# Nanobody design against a Natronoarchaeum DUF7344 protein

The target is a DUF7344 domain-containing protein from Natronoarchaeum.

Target sequence: MTQLSTDGLDLSPDQVYDVLGHPYRRHTLCVLHSRPGSVDLTELATAVSARCDEQTPVEVDDTERHTVLVELHHNHVPRLRSVGLVAYNPAESGAVELVGDIEPLLPTLRSEDDDLQQYRLD

Starting nanobody, numbered sequentially rather than by an antibody scheme: EVQLVESGGGLVQTGGSLRLSCTASGSILSFDYMGWYRQVPGTQYELVAGIKSDGSTNYEDSVKGRFTISRDNAKNTLYLQMNSLKPEDTGMYYCAGISRKTFEFSWGQGTQVTVSS

Structure prediction before any mutation:
């Protein structure tokens, strides 16, 4: 079993596995880590959808974007917020910001990100 | 635009119950998603409970088993039944929906819930 350090995260091993157990949550963390500041929920939904389907952001249609947006808002962003990894205020900016230190999770997230590095650009 | 108005807040003792209502000025079927949110003083808004158009629900961990979200489409009303209330449930509670057409949030004005120890 890969040993996960929680020294930089105030998370139990069960919480770590829950966080990493869904591609939307993993992709969310990757997108937020790659960008300074906060990311608008619609932009986040576009980026997460693009990563899931190995598309460019331009290729994501409105119906797919909205479905992912609702799922992020309804389920995944609140899960990440509840464990202290992100900040999210839907009443104000509607933006999501990485606020937790995800360095202990990066080896696992980079394994997923390496699988997706080869985005086709035409 | 469909307007949302909350009611049912108030003062209740620990262990008590309240039922919040959110009445829409039009059809709540205009929203693909509706939810209840709360702002505890000194914190940001958090999603307490949500319901999707297909009826599936989600709850913040601290309220699971105590709170129930539901809707009555004929009355254009969203409900939050809150049981076994705790002082940490104190806050301003808001109803919101995500428009099916515009993807924008519509927010109510809020109703205060205060749980005394």
């Amino acid at each position: 079993m890969t040993q996960l350090s929680t020294d930089g995260l105030d998370l139990s091993p069960d919480q770590v596995y829950d966080v990493l157990g869904h591609p939307y949550r993993r992709h969310t963390l990757c997108v937020l880590h790659s960008r300074p500041g906060s990311v608008d929920l619609t932009e986040l939904a576009t980026a997460v959808s693009a990563r899931c389907d190995e598309q460019t952001p331009v290729e994501v249609d409105d119906t797919e974007r909205h479905t992912v947006l609702v799922e992020l808002h309804h389920n995944h962003v609140p899960r990440l917020r509840s464990v202290g990894l992100v900040a999210y205020n839907p009443a104000e900016s509607g933006a999501v910001e990485l606020v937790g230190d995800i360095e202990p999770l990066l080896p696992t997230l980079r394994s997923e990100d390496d699988d997706l590095q080869q985005y086709r650009l035409d | 635009e469909v307007q949302l108005v909350e009611s049912g807040g108030g003062l209740v003792q620990t262990g008590g119950s309240l039922r919040l209502s959110c009445t829409a000025s039009g059809s709540i079927l205009s929203f693909d998603y509706m939810g209840w949110y709360r702002q505890v003083p000194g914190t940001q808004y958090e999603l307490v409970a949500g319901i999707k158009s297909d009826g599936s629900t989600n709850y913040e961990d601290s309220v699971k088993g105590r709170f129930t979200i539901s809707r009555d489409n004929a009355k254009n009303t969203l409900y939050l039944q809150m049981n076994s209330l705790k002082p940490e449930d104190t806050g301003m509670y808001y109803c919101a929906g995500i428009s099916r057409k515009t993807f924008e949030f519509s927010w109510g004005q809020g109703t205060q819930v205060t749980v005394s120890s």

Every structure here, and every gain or loss in binding, is a computational estimate rather than a measurement.

## The CDR2 and CDR3 loops

Is binding to the target worse or better with the nanobody replacements K52Y and K101R?

Prediction: worse. In the starting design, our first incumbent, Lys52 of CDR2 forms a salt bridge with the target's Glu71 and lies against its Val70 and His74. Lys101 of CDR3 has no steady partner. The new design cannot be placed reliably on the target. Tyrosine cannot supply the charge for that bridge, a plausible cause, though the replacements are not tested separately.

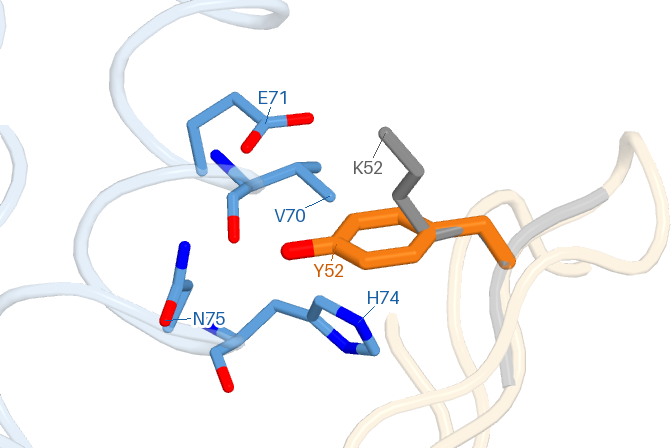
K52Y, overlaid on the earlier design's pose near the target's Val70, Glu71 and His74, with the old side chain gray, the new one orange and target residues blue. The close-ups each come from a single predicted structure, whose polar contacts are dashed; the text goes by what most predictions agree on, which may be fewer bonds.

Should we consider a design with R100P, K101T and E104K a downgrade from the incumbent?

Prediction: no, a large upgrade. None of these CDR3 positions has a steady target contact beforehand. Afterwards, Pro100 rests against the target's His66, while Thr101 and Lys104 remain unengaged. Proline offers a compact nonpolar surface and restricts the backbone, so it may both cover the histidine and steady the loop. The credit belongs to the three replacements as a group, and all are carried forward.

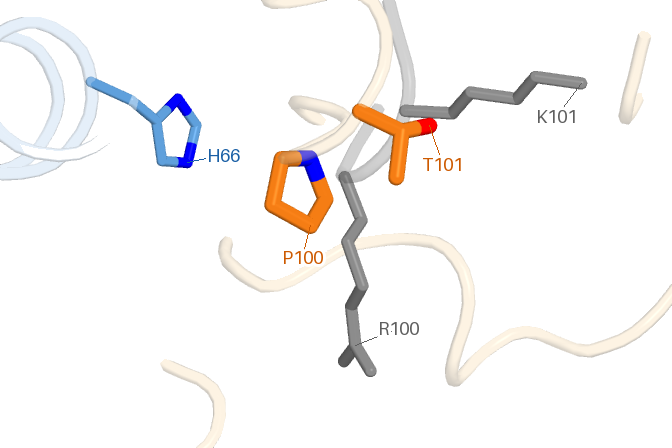
R100P and K101T, shown with the target's His66.

How does F105L affect the thermodynamic favourability of binding?

Prediction: it goes down. The incumbent's Phe105, in CDR3, touches the target's Leu41 and His73, whereas leucine touches His73 and Pro90. Elsewhere, the binder's Tyr45, Lys52 and Phe103 lose contact with the target's Pro90, His74 and Asp62, respectively. A broad aromatic face may suit His73 better than a smaller, branched side chain. Phe105 stays.

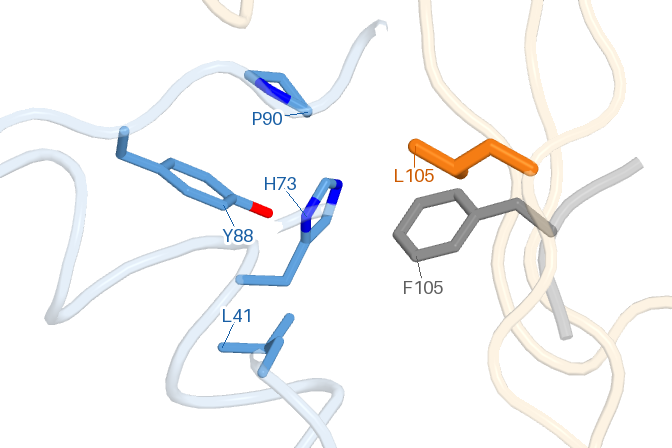
F105L among the target's Leu41, His73, Tyr88 and Pro90.

## Along the target helix from His66 to His74

Would a design with D32S and T102S be a stronger or a weaker candidate for binding?

Prediction: weaker, it seems. Asp32 of CDR1 lies against the target's His66 and hydrogen-bonds to it, and serine does both too. Position 102 of CDR3 has no steady contact either way, and the binder's Phe103 even gains one with the target's Arg65. The contacts do not explain this loss, and neither replacement is kept.

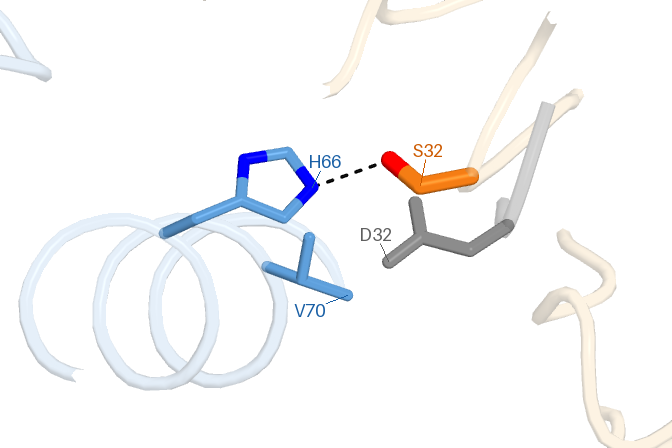
D32S beside the target's His66 and Val70.

Would ordering K52T with T102S give us a better binder than we have now?

Prediction: no, a much worse one. Threonine at 52 is short and neutral, and gives up both the salt bridge to the target's Glu71 and the contact with His74. Ser102 again has no steady partner. In CDR3, Ile98 also parts from the target's His73, and Phe105 from Leu41. The previous design carries T102S with a smaller loss, which points toward the missing lysine without proving it.

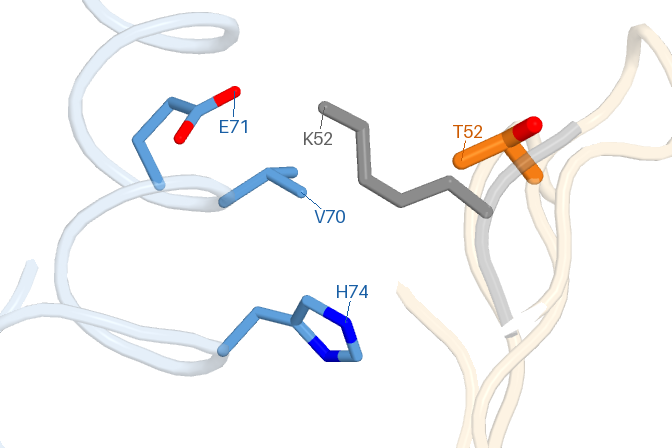
K52T with the target's Val70, Glu71 and His74.

Is binding worse or better with Y33R?

Prediction: much worse. Tyr33 of CDR1 sits against the target's Val70, His73 and His74, and hydrogen-bonds to His74. With arginine, no dependable binding geometry emerges. Tyrosine combines a rigid ring, suited to valine and histidine surfaces, with a polar tip. A flexible, positively charged chain probably cannot reproduce that fit.

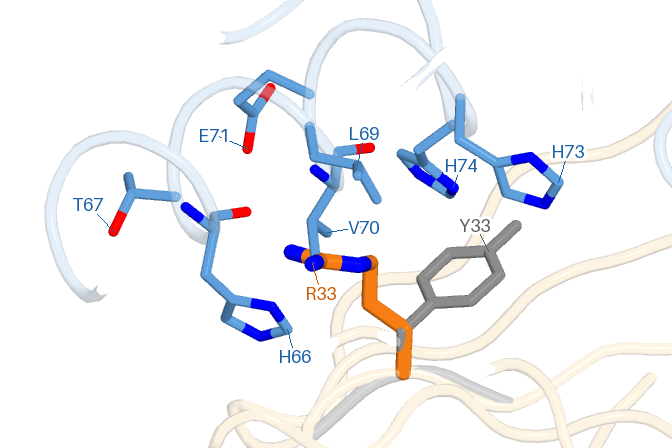
Y33R, overlaid on the earlier design's pose, near the target's Val70, His73 and His74.

Is the combination of K52T, D54S and F103T a downgrade from the incumbent?

Prediction: yes, a large one. Thr52 again loses the target's Glu71 and His74, while position 54 of CDR2 has no steady contact before or after. Phe103 of CDR3 covers the target's Asp62 and His66, but threonine only grazes Thr42. The binder's Ile98 and Phe105 once more let go of His73 and Leu41. With both a charge pair and an aromatic contact gone, we cannot divide the blame.

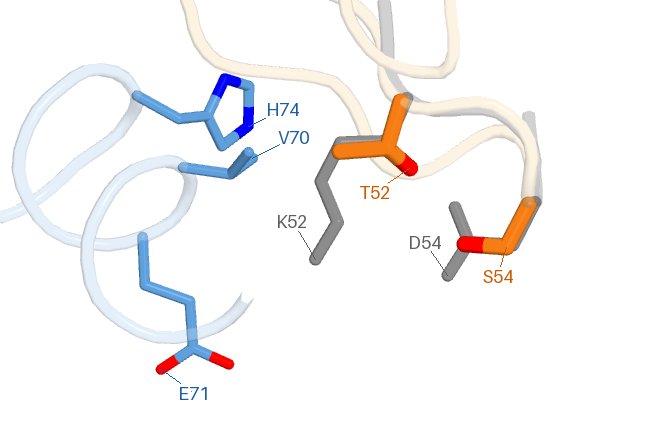
K52T and D54S, shown with the target's Val70, Glu71 and His74.

## CDR3 and CDR1 around His73 and His66

What does F105W do to the thermodynamic favourability of binding?

Prediction: it goes up. Tryptophan keeps phenylalanine's contact with the target's His73 but drops the one with Leu41. The binder's Ile98 also loses His73, and its Trp107 loses Pro90, so added contacts are not the explanation. The larger ring system may simply cover His73 better, which would fit the order of tryptophan, then phenylalanine, then leucine. Trp105 joins the incumbent.

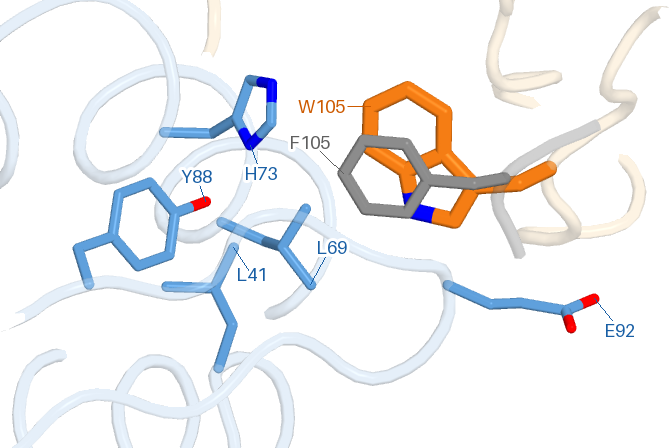
F105W among the target's Leu41, Leu69, His73, Tyr88 and Glu92.

Would T57S, S99H and W105M together make a stronger or a weaker candidate?

Prediction: much weaker, it seems. In the incumbent, Thr57 of CDR2 only brushes the target's His74, Ser99 of CDR3 only brushes His66, and Trp105 lies against His73. The new design has no well-defined position on the target. Losing the ring at 105 fits the earlier leucine result, but a bulkier residue at 99 could also disturb the loop.

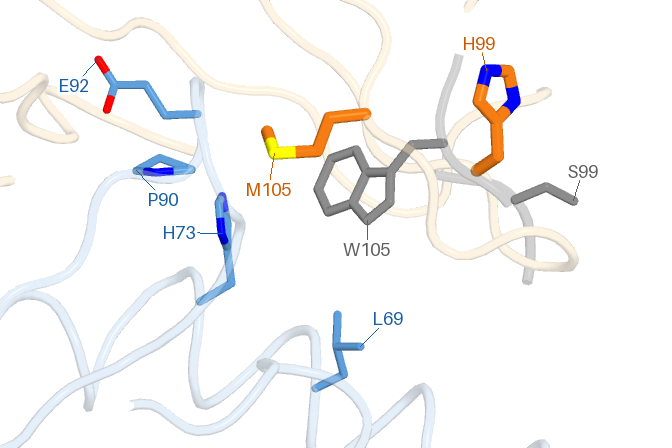
W105M and S99H, shown with the target's Leu69, His73, Pro90 and Glu92.

With Trp105 now in place, would ordering Y33R give us a better binder?

Prediction: no, a far worse one. The replacement again removes the tyrosine that meets the target's Val70, His73 and His74, and again the complex cannot be modelled with confidence. The tryptophan at 105 evidently does not compensate, although it shares His73 as a partner.

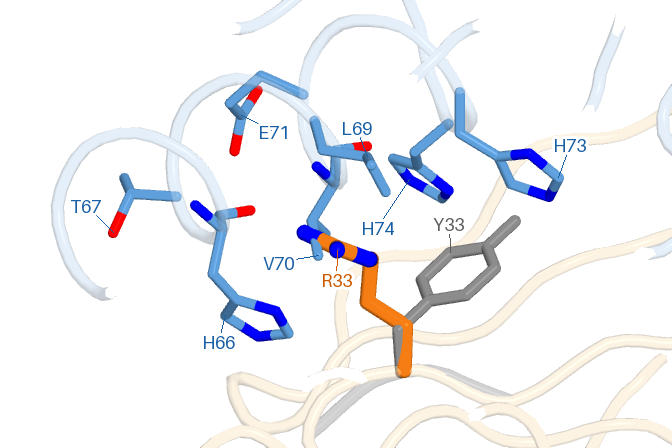
Y33R, overlaid on the earlier design's pose, along the target's helix from His66 to His74.

Is binding worse or better with D32E, Y33W and P100D?

Prediction: much worse. The incumbent's Asp32 and Pro100 both meet the target's His66, and Tyr33 spans Val70, His73 and His74. No trustworthy arrangement is found after the change. Glutamate lengthens the acid, tryptophan enlarges the ring and lacks the hydroxyl, and aspartate puts charge where proline was. Any of these could spoil the fit, so even the conservative-looking replacements cannot be assumed harmless.

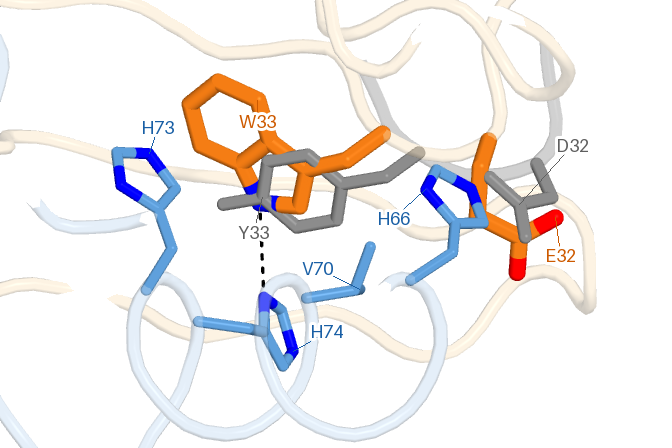
Y33W and D32E near the target's His66, Val70, His73 and His74.

Should P100H count as a downgrade from the incumbent?

Prediction: yes, a large one. Pro100 rests on the target's His66, and with histidine in its place the binding geometry becomes uncertain. This single replacement shows that position 100 matters in the current loop. Histidine, like aspartate and the original arginine, lacks proline's backbone constraint, so loop shape may count as much as the contact itself.

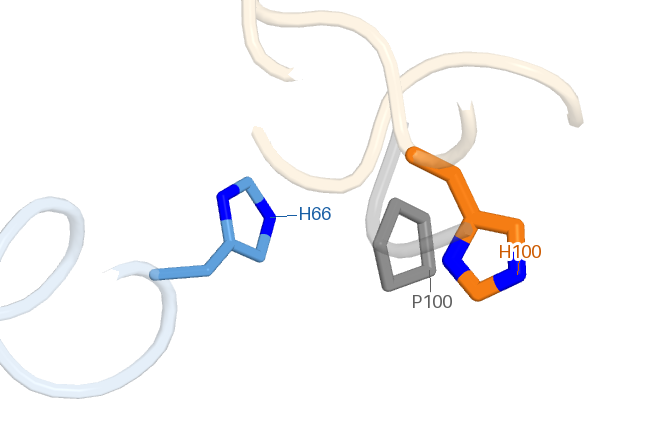
P100H next to the target's His66.

## The residues around His74 and their neighbours

How do S56D and N58T affect the thermodynamic favourability of binding?

Prediction: it goes up. Ser56 of CDR2 makes only glancing contact with the target's His74, whereas Asp56 hydrogen-bonds to it. Thr58 does what Asn58 did, lying against His74 and hydrogen-bonding to its backbone. A carboxylate is a good acceptor for a histidine NH, so the new bond is a reasonable explanation, though Asp56 is not tested alone. Both replacements enter the incumbent.

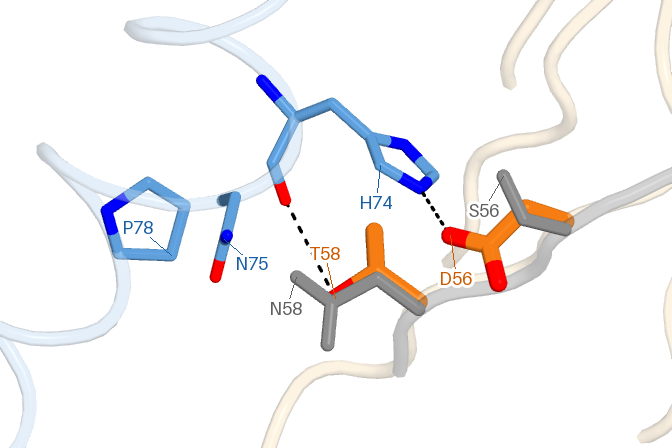
N58T and S56D beside the target's His74, Asn75 and Pro78.

Would Y33D make a stronger or a weaker candidate for binding?

Prediction: much weaker, it seems. If aspartate suits the target's His74 from position 56, it might seem attractive here too. Yet without Tyr33 against Val70, His73 and His74, the design finds no convincing placement. Aspartate is short and offers little nonpolar surface. Since both positive and negative replacements fare badly, the likely requirement is tyrosine's shape and hydrogen bonding.

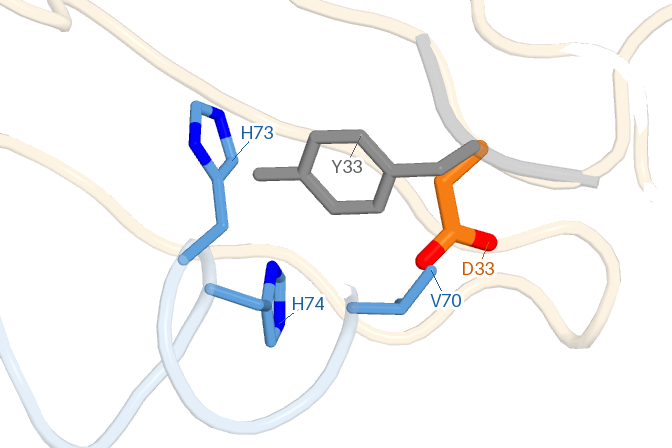
Y33D, overlaid on the earlier design's pose, near the target's Val70, His73 and His74.

Would ordering I51D with F103V give us a better binder than the incumbent?

Prediction: no, a much worse one. Phe103 lies against the target's Asp62 and His66, while valine merely skims His66. Position 51 of CDR2 hardly reaches His74 either way. The binder's Lys52 gains contact with Val70, but Asp56 and Thr58 lose their hydrogen bonds to His74, and framework Glu60 loses its salt bridge to the target's Arg81. Ile51 usually faces a nanobody's core, so a charge there may distort CDR2, on top of the lost ring at 103.

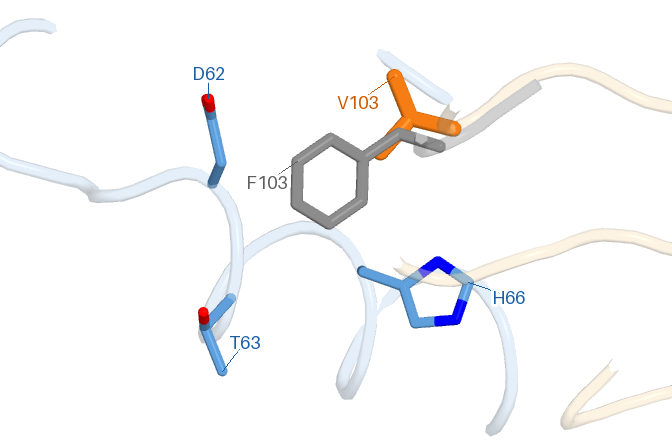
F103V with the target's Asp62, Thr63 and His66.

Is binding worse or better with G50Y, K52G and T58Y?

Prediction: much worse. In the incumbent, Gly50 just reaches the target's His74, Lys52 touches it while pairing with Glu71, and Thr58 hydrogen-bonds to its backbone. The altered CDR2 yields no reliable complex. Glycine at 52 cannot make the salt bridge, and the new tyrosines may crowd His74, but these effects cannot be separated.

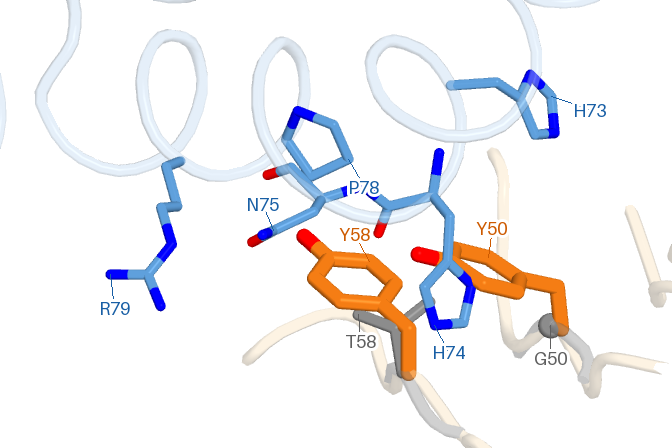
T58Y and G50Y, overlaid on the earlier design's pose, near the target's His73, His74, Asn75, Pro78 and Arg79.

Should we regard D56L with T57N as a downgrade?

Prediction: yes, a large one. Asp56 hydrogen-bonds to the target's His74, which Thr57 only brushes, and after the replacements the nanobody's placement is unresolved. Leucine's side chain cannot make that bond. Serine served at 56 in earlier incumbents, however, so the missing bond may not be the whole story. Leucine's greasy bulk or Asn57 could contribute.

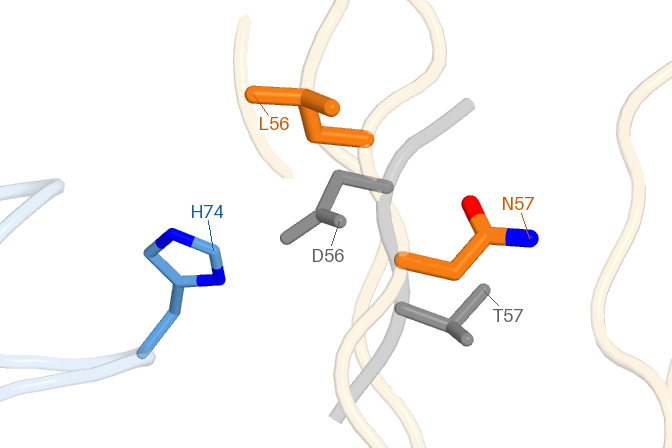
D56L and T57N beside the target's His74.

## The CDR3 aromatics and position 52

How is the thermodynamic favourability of binding affected by F103K and W105L?

Prediction: it goes down sharply. Where Phe103 covers the target's Asp62 and His66, lysine only grazes Thr42, Asp62 and Leu69, forming no salt bridge. Leu105 still touches His73, as tryptophan did. The binder's Leu47, Lys52 and Ile98 gain contacts with the target's Pro78, Val70 and Leu69, respectively. However, Tyr33 loses its hydrogen bond to His74, and framework Tyr37 loses both its bond and its packing with His73. Removing both aromatic side chains seems to shift the wider interface.

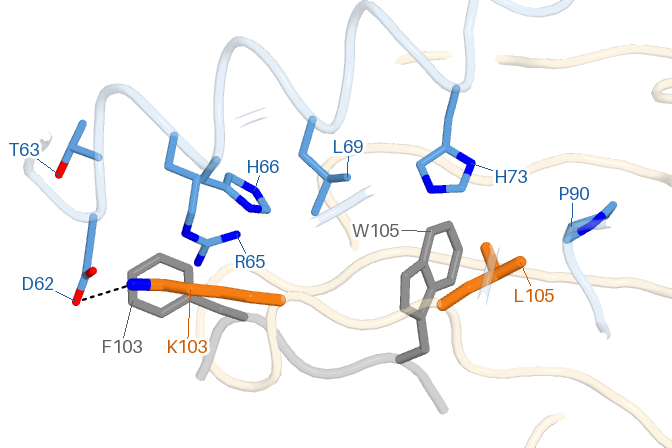
F103K and W105L among the target's Asp62, His66, Leu69, His73 and Pro90.

Would K52S make a stronger or a weaker candidate for binding?

Prediction: much weaker, it seems. Serine has neither the charge to pair with the target's Glu71 nor lysine's long chain to lie against His74, and the design has no secure position on the target. This replacement isolates position 52. It supports the inference that losing lysine also hurt the designs with tyrosine, threonine or glycine there.

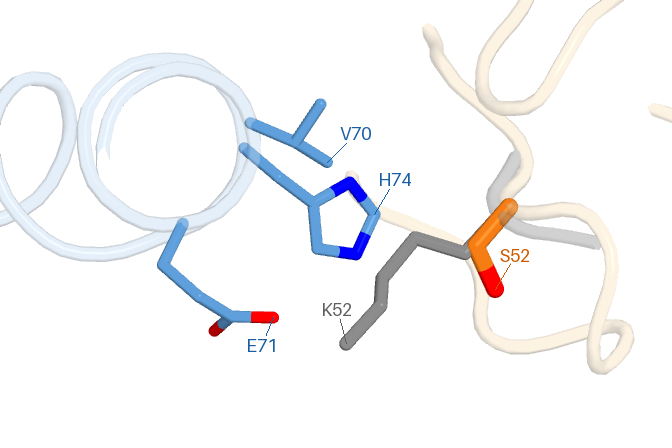
K52S, overlaid on the earlier design's pose, near the target's Val70, Glu71 and His74.

## The resulting nanobody and its interface

The best design carries S56D, N58T, R100P, K101T, E104K and F105W. It is predicted to bind far better than the starting nanobody, and its interface is modelled with confidence.

Final sequence: EVQLVESGGGLVQTGGSLRLSCTASGSILSFDYMGWYRQVPGTQYELVAGIKSDGDTTYEDSVKGRFTISRDNAKNTLYLQMNSLKPEDTGMYYCAGISPTTFKWSWGQGTQVTVSS

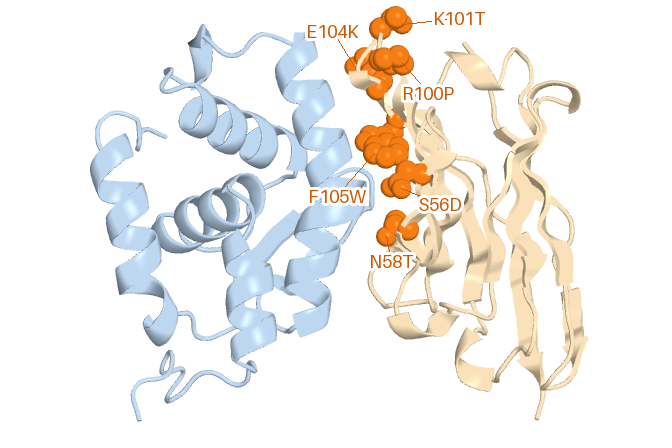
The whole final complex, with the target pale blue, the binder pale orange and the side chains that differ from the start as orange spheres.

What does this target want from a binder? The predictions favour rings and well-placed polar groups along the helical face that carries its His66, Val70, Glu71, His73 and His74.

On the binder, the clearest preferences come from single replacements. They favour tyrosine at 33 against Val70, His73 and His74, lysine at 52 to reach Glu71, and proline at 100 against His66. At 105 they favour a large aromatic against His73, with tryptophan the best tried.

Combined replacements give less direct support for Phe103 over the target's Asp62 and His66, Asp32 at His66, and Asp56 with Thr58 hydrogen-bonding to His74. The nanobody's framework also contributes in the model, though no design varies these positions. Its Tyr37 meets His73 and Pro90, its Glu46 and Glu60 pair with Arg81, and its Gln44, Tyr45 and Trp107 cover the loop from Asn89 to Ala91.

The predictions argue against putting charge at 33, giving up the lysine at 52 or the proline at 100, and trading the rings at 103 and 105 for non-aromatic side chains. More tentatively, they disfavour charge at 51 and bulky residues at 50 and 58, close to the target's His74.